# Nanobody design against a Gemmataceae HEAT repeat domain-containing protein

Target sequence: MLGWFKRLRGSGDRALRYATAAQVRAADPDVRCRVAEQLGGVPDPWACDELLVLLKDMMPEVRNAALDALRRQGPNATAVLIQALEYADPKIAVPAANVLGELRDLDAVRPLLLVMKFGSPEIRAAATRALISYGRAAIPALALALQDPDPWTRTRGEEILAAIRESIRSQESPTPTPDSDKVG

Starting nanobody (VHH): EVQLVESGGGLVQPGGSLRLSCAASGRTIEPYTLAWYRQAPGKGRELVAGIPFLGTTNYADSVKGRFTISRDNAKNTLYLQMNSLRPEDTAVYYCAAVNYLQIYPNVYNPSNMDYWGQGTLVTVSS

Predicted complex (target, then binder):
Amino acid sequence: MLGWFKRLRGSGDRALRYATAAQVRAADPDVRCRVAEQLGGVPDPWACDELLVLLKDMMPEVRNAALDALRRQGPNATAVLIQALEYADPKIAVPAANVLGELRDLDAVRPLLLVMKFGSPEIRAAATRALISYGRAAIPALALALQDPDPWTRTRGEEILAAIRESIRSQESPTPTPDSDKVG
Amino acid sequence: EVQLVESGGGLVQPGGSLRLSCAASGRTIEPYTLAWYRQAPGKGRELVAGIPFLGTTNYADSVKGRFTISRDNAKNTLYLQMNSLRPEDTAVYYCAAVNYLQIYPNVYNPSNMDYWGQGTLVTVSS
């Protein structure tokens, strides 16, 4: 794959990008939170690049605003969230893995498997939780991992698959909410 | 440890093509950020192309559109396909690797690389 880096050229938006870049660097965290929220609605790829910067912010409320904005970006956020996995700081990589697990874009399954195999313990745990939340949707990609010539990769794939099966079983059965629970 | 051995260098005419290979041994390259660097006579070592742990490529401006970096984790090998070669591409080409867990700001700074090949000479001459 030649690279997941998208071209950053947006039509007619150079002034918007400059003004947004200044707000991303503003001293006031309320300004940084507000621009994070606005970036969630900007369809151009540069918006997710700026949200990645805000995901690394020192203030938790700014990081949370950036995470919420990346959620709203949906599949547009997948590439920069995978980029955040490569930044092996748990403060960055764990939230990225969590959002990838919520988005369930299949493009992230292989990156998450690799991070589960090679990451630090906290990051591995987050990647595992993310893959489990893919549920049945991850199974075709896990089948490829189960055939990997590396025995470590096969074992990790089997562990994830087992956890997915257990999660599915738990959702269907042990405290079933059909008739005996409150009606939706 | 990781041991890196480059091959595929040689003499080529301007406009020609070469494919460099970097065979790794000792450990799987899978968790490594990999890169090609080059060093022309009298110059410092400069990044040509990088491919991080998760496969996203980065290219020097001078080679974009002409060179393609790739990796084959199953063969434990890094490649550089070089097309439309120019005399200014003449250099010794090195492959390099660093474990992704050791990533710092500016991961492609040569001082951050843990492993280096011995180099392969590429000469582009009319």

The site comprised two helical stretches of the target, around Glu86 and Phe118, and the loops following them. At the start, the binder's CDR1 rested on target Phe118 and formed a salt bridge with Lys117. CDR2 covered target Glu86 and a hydrophobic patch around Leu114, while CDR3 reached target loop residues Ala88 and Gly119.

Numbering is sequential along each chain and follows no antibody scheme. All structures and binding effects here were computed, and none is an experimental finding.

## Trial 1: P31I

P31I, in CDR1, was predicted to destabilize the complex greatly. Binder Pro31 had rested against target Phe118, and the isoleucine variant could not be placed reliably. Proline's ring may both fit the aromatic surface and hold the loop in shape.

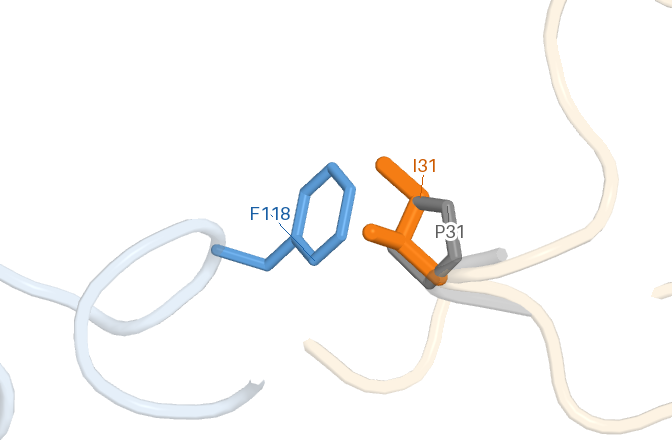
P31I overlaid on the earlier pose beside target Phe118, with the old side chain gray, the new one orange and the target blue. Here and below, any dashes link polar atoms that lie close in one sampled model; a bond that most other predictions lack is treated as absent in the text.

## Trial 2: L54F, T57Y and Y100F

Together, L54F, T57Y and Y100F were predicted to destabilize the complex severely. In CDR2, Leu54 had touched target Leu85, Glu86, Pro111 and Leu114, while Thr57 had no lasting contact. Tyr100 in CDR3 had spanned target Glu86, Ala88, Phe118 and Gly119. No dependable binding mode emerged, and no single change could be blamed.

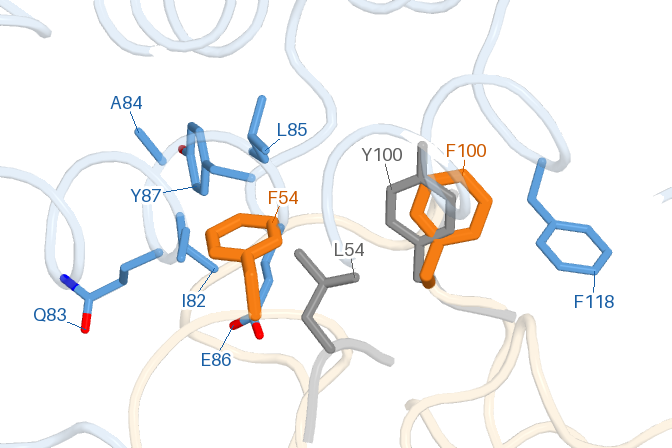
L54F and Y100F overlaid on the earlier pose, with target Ile82 through Tyr87 and Phe118.

## Trial 3: T56S

The CDR2 change T56S was predicted to stabilize the complex and entered the working design. Binder Thr56 had only grazed target Glu86, whereas serine made a backbone hydrogen bond to it and lay against target Gln83. Losing a methyl group may have let the loop settle closer in this background.

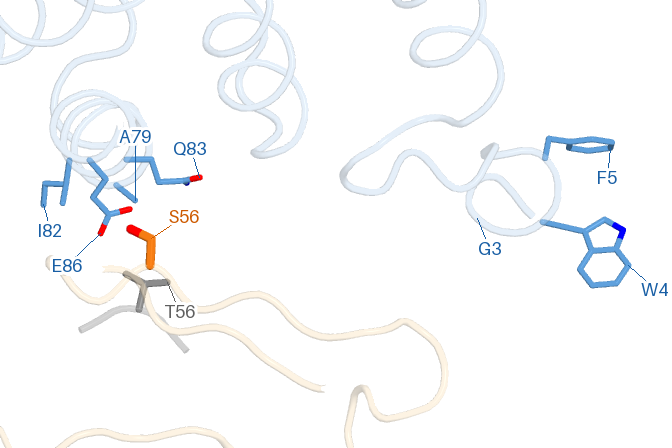
T56S with nearby target residues, including Ile82, Gln83 and Glu86.

## Trial 4: L54Y, L101T and I103Y

Combining L54Y, L101T and I103Y was predicted to destabilize the complex greatly. Binder Leu54 had nestled among target Ile82, Leu85, Pro111 and Leu114. In CDR3, Leu101 had touched target Gly119 and Ile103 had brushed Tyr87. The variant's placement was uncertain. Tyrosine may be too bulky or polar for position 54, but its effect was not isolated.

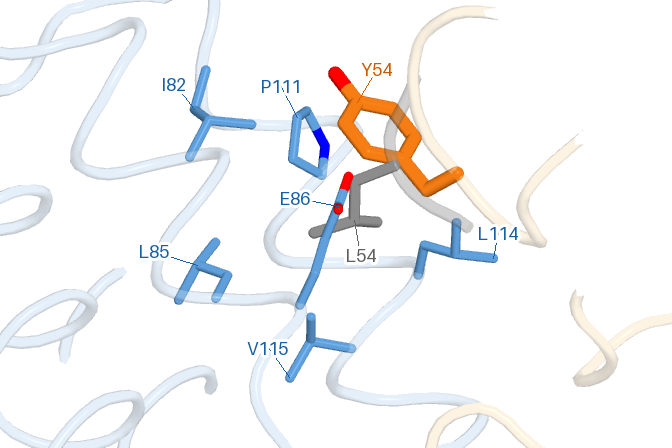
L54Y among target Ile82, Leu85, Glu86, Pro111, Leu114 and Val115.

## Trial 5: P52R, I103Q and Y108F

Together, P52R, I103Q and Y108F were predicted to stabilize the complex greatly, and all were carried forward. In CDR2, Arg52 kept proline's contact with target Glu86 and also reached Tyr87. In CDR3, Gln103 replaced a glancing contact on target Tyr87 with a hydrogen bond to the Glu86 backbone. Binder position 108 had no steady contact before or after. Positive charge near an acid and the new hydrogen bond may both have helped, though their shares could not be separated.

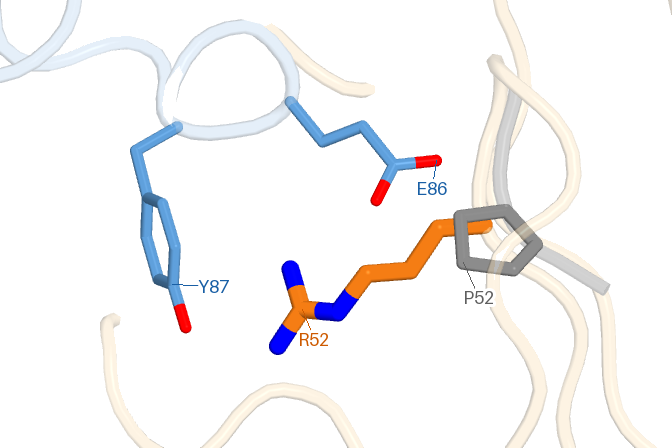
P52R beside target Glu86 and Tyr87.

## Trial 6: T33N

T33N, in CDR1, was predicted to stabilize the complex and joined the working design. Neither side chain engaged the target steadily. However, binder Thr28 regained contact with target Phe118, and binder Gln103 settled against target Ala88, hydrogen bonding to its backbone. The benefit was probably indirect, through loop positioning.

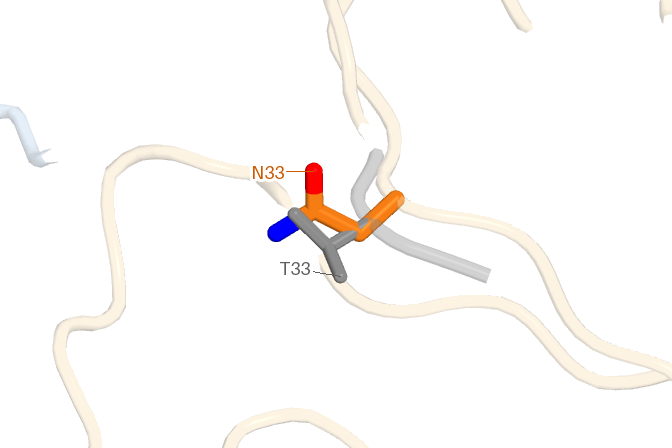
T33N, with no target residue close enough to draw.

## Trial 7: R52E

Reversing a charge with R52E was predicted to destabilize the complex. Like arginine, the glutamate lay against target Glu86, but it brought negative charges together, which likely caused repulsion. Binder Thr28 also lost target Phe118, and binder Gln103 lost target Ala88.

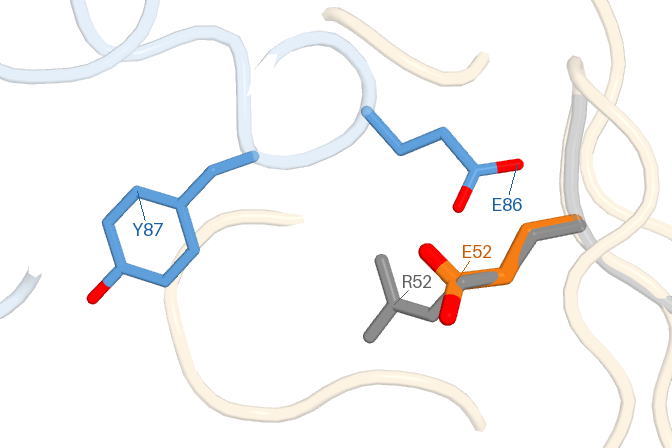
R52E beside target Glu86 and Tyr87.

## Trial 8: Y104F

With Y104F in CDR3, predicted stability stayed about the same, and tyrosine was retained. Neither ring made lasting contact with the target, so the hydroxyl appeared dispensable. Binder Leu101 picked up target Ser120 without evident benefit.

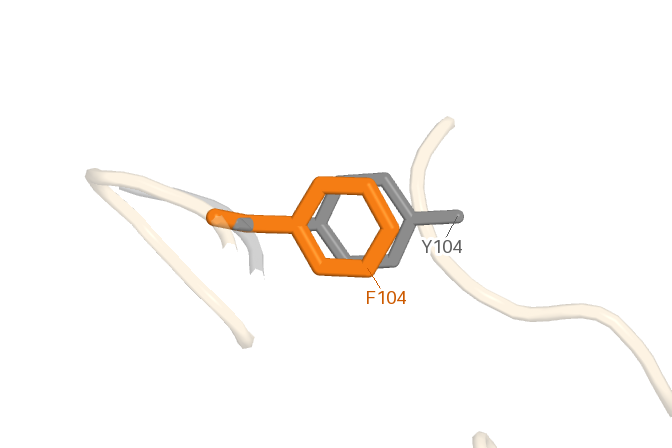
Y104F, with no target residue within drawing range.

## Trial 9: S56T

The reversion S56T was predicted to leave stability essentially unchanged, so serine stayed. Threonine preserved serine's hydrogen bonds to target Glu86 and added contact with Gln83. Serine's earlier advantage apparently depended on the surrounding binder residues, some of which had since changed.

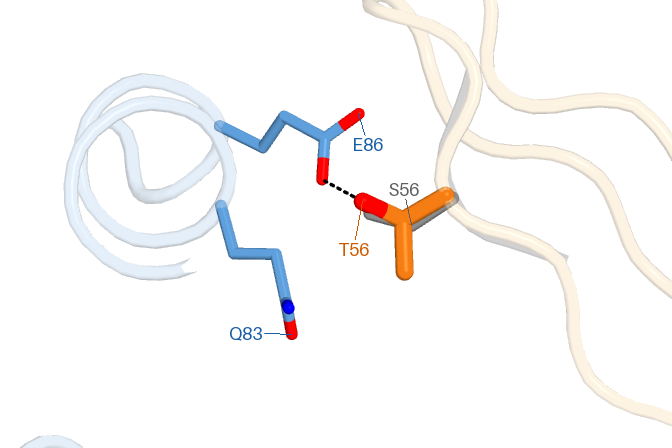
S56T beside target Gln83 and Glu86.

## Trial 10: L54S, S56T and Y100S

The combination of L54S, S56T and Y100S was predicted to destabilize the complex sharply, and it yielded no reliable arrangement. Binder Leu54 had filled the hydrophobic patch, and binder Tyr100 had covered target Ala88, Phe118 and Gly119. Since S56T alone was neutral, the likely cause was lost nonpolar surface at position 54, position 100 or both.

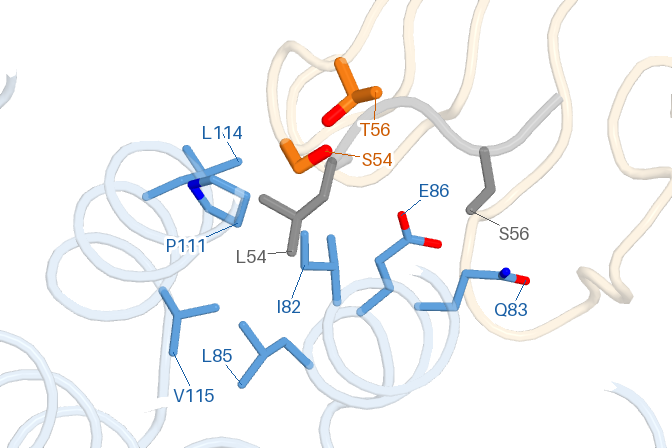
L54S and S56T with target residues including Gln83, Leu85, Glu86 and Leu114.

## Trial 11: N58H

N58H, in CDR2, had no clear effect on predicted stability and was not kept. Neither asparagine nor histidine touched the target consistently, as expected of a position outside the interface.

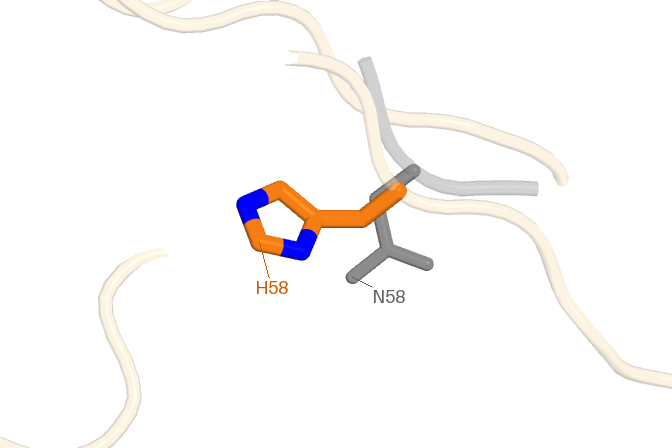
N58H, with no target residue near enough to show.

## Trial 12: Q103E

Predicted stability held roughly level with Q103E, and the working design kept glutamine. Binder Gln103 had lain against target Ala88 and Asp89, hydrogen bonding to their backbones. Glutamate kept the Ala88 bond and leaned on target Tyr87, while binder Arg52 gained a hydrogen bond to the target's Glu86 backbone. Gains and losses may have balanced.

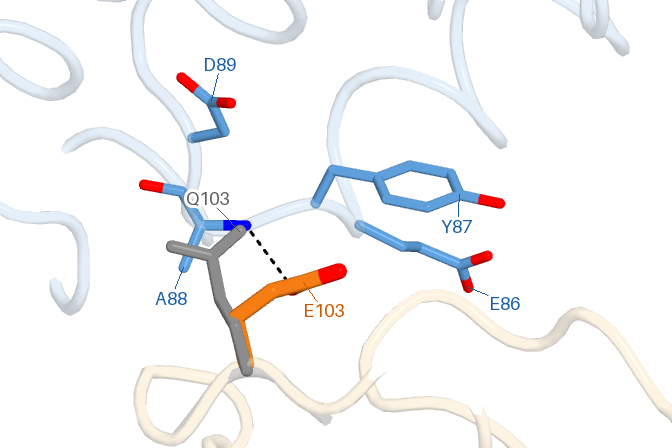
Q103E with target Glu86, Tyr87, Ala88 and Asp89.

## Trial 13: S56W

S56W was predicted to destabilize the complex. Tryptophan rested on target Gln83 but gave up serine's hydrogen bonds to Glu86. Because serine and threonine could both make those bonds, a small hydroxyl side chain seemed to suit this position.

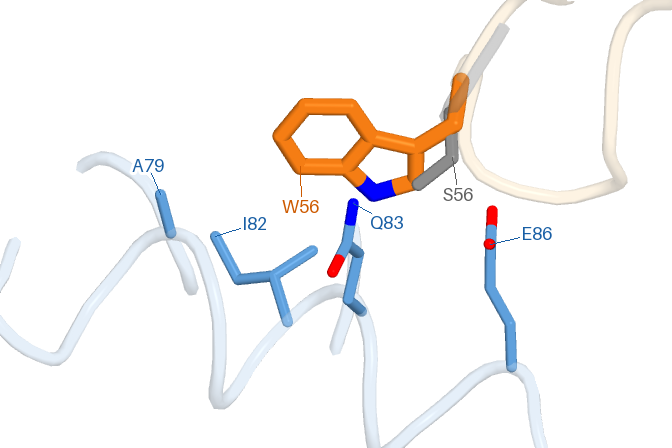
S56W with target Ala79, Ile82, Gln83 and Glu86.

## Trial 14: F53P

In CDR2, F53P was predicted to destabilize the complex severely. Phenylalanine had covered target Leu114, Val115 and Phe118, whereas proline merely skimmed Glu86. Lost hydrophobic contact probably mattered, and proline may also have distorted the loop.

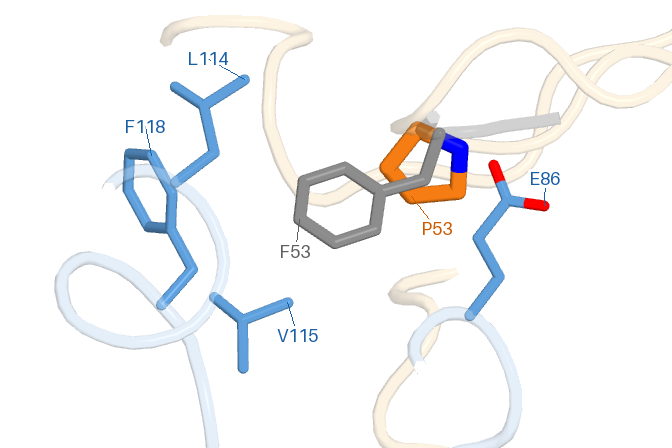
F53P with target Glu86, Leu114, Val115 and Phe118.

## Trial 15: Y100M

The change Y100M was predicted to destabilize the complex. Tyrosine had spanned target Ala88, Phe118 and Gly119, but methionine reached only Gly119. Binder Phe53 also traded target Leu114 and Phe118 for Glu86, while binder Leu101 gained target Ser120. The tyrosine ring may therefore help seat Phe53 as well as cover the target.

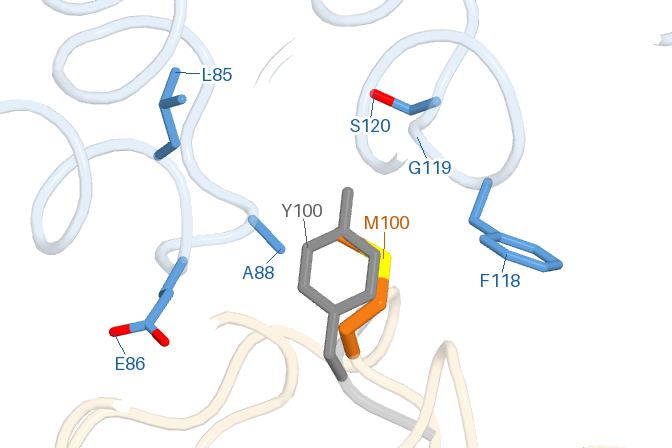
Y100M with target residues including Ala88, Phe118 and Gly119.

## Trial 16: L54S, S56R and Y100R

Jointly, L54S, S56R and Y100R were predicted to destabilize the complex greatly, leaving no trustworthy placement. They replaced the binder's leucine on the hydrophobic patch, its hydroxyl at target Glu86 and its ring on target Phe118. Polar or charged side chains probably suited the nonpolar surfaces poorly, although the individual effects were unresolved.

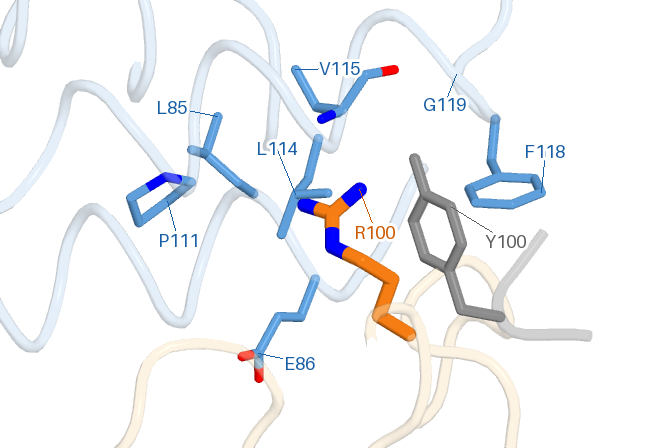
Y100R with target residues including Glu86, Leu114, Phe118 and Gly119.

## The resulting design

The best design was the one from trial 6, carrying T33N, P52R, T56S, I103Q and Y108F. It was predicted to form a far more stable complex than the starting nanobody, with a confidently modelled interface.

Final sequence: EVQLVESGGGLVQPGGSLRLSCAASGRTIEPYNLAWYRQAPGKGRELVAGIRFLGSTNYADSVKGRFTISRDNAKNTLYLQMNSLRPEDTAVYYCAAVNYLQQYPNVFNPSNMDYWGQGTLVTVSS

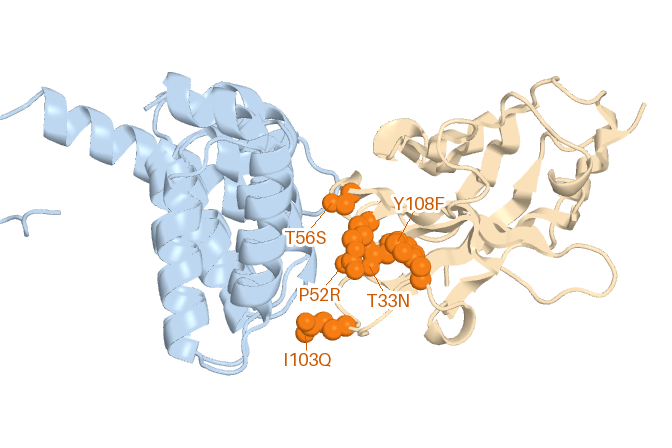
The whole final complex, with the target pale blue, the binder pale orange and side chains differing from the start as orange spheres.

## What this target wants from a binder

The predictions favored a hydrophobic center: binder Phe53 on target Leu114, Val115 and Phe118, binder Leu54 between the helices, and the ring of binder Tyr100 over target Ala88, Phe118 and Gly119. The case for Leu54 was less direct, since it was only changed in combinations. In CDR1, Pro31 was favored against target Phe118, beside the binder's unvaried Thr28 and Glu30, the latter paired with target Lys117.

Around target Glu86 through Asp89, the predictions favored polar partners on the binder: arginine over glutamate at 52, serine or threonine at 56, and glutamine or glutamate at 103 to hydrogen bond with the target backbone. Asparagine was preferred at 33, apparently for indirect reasons.

They disfavored isoleucine at binder position 31, negative charge at 52, proline at 53, a bulky ring at 56, loss of the aromatic ring at 100, and every combination tried that replaced Leu54.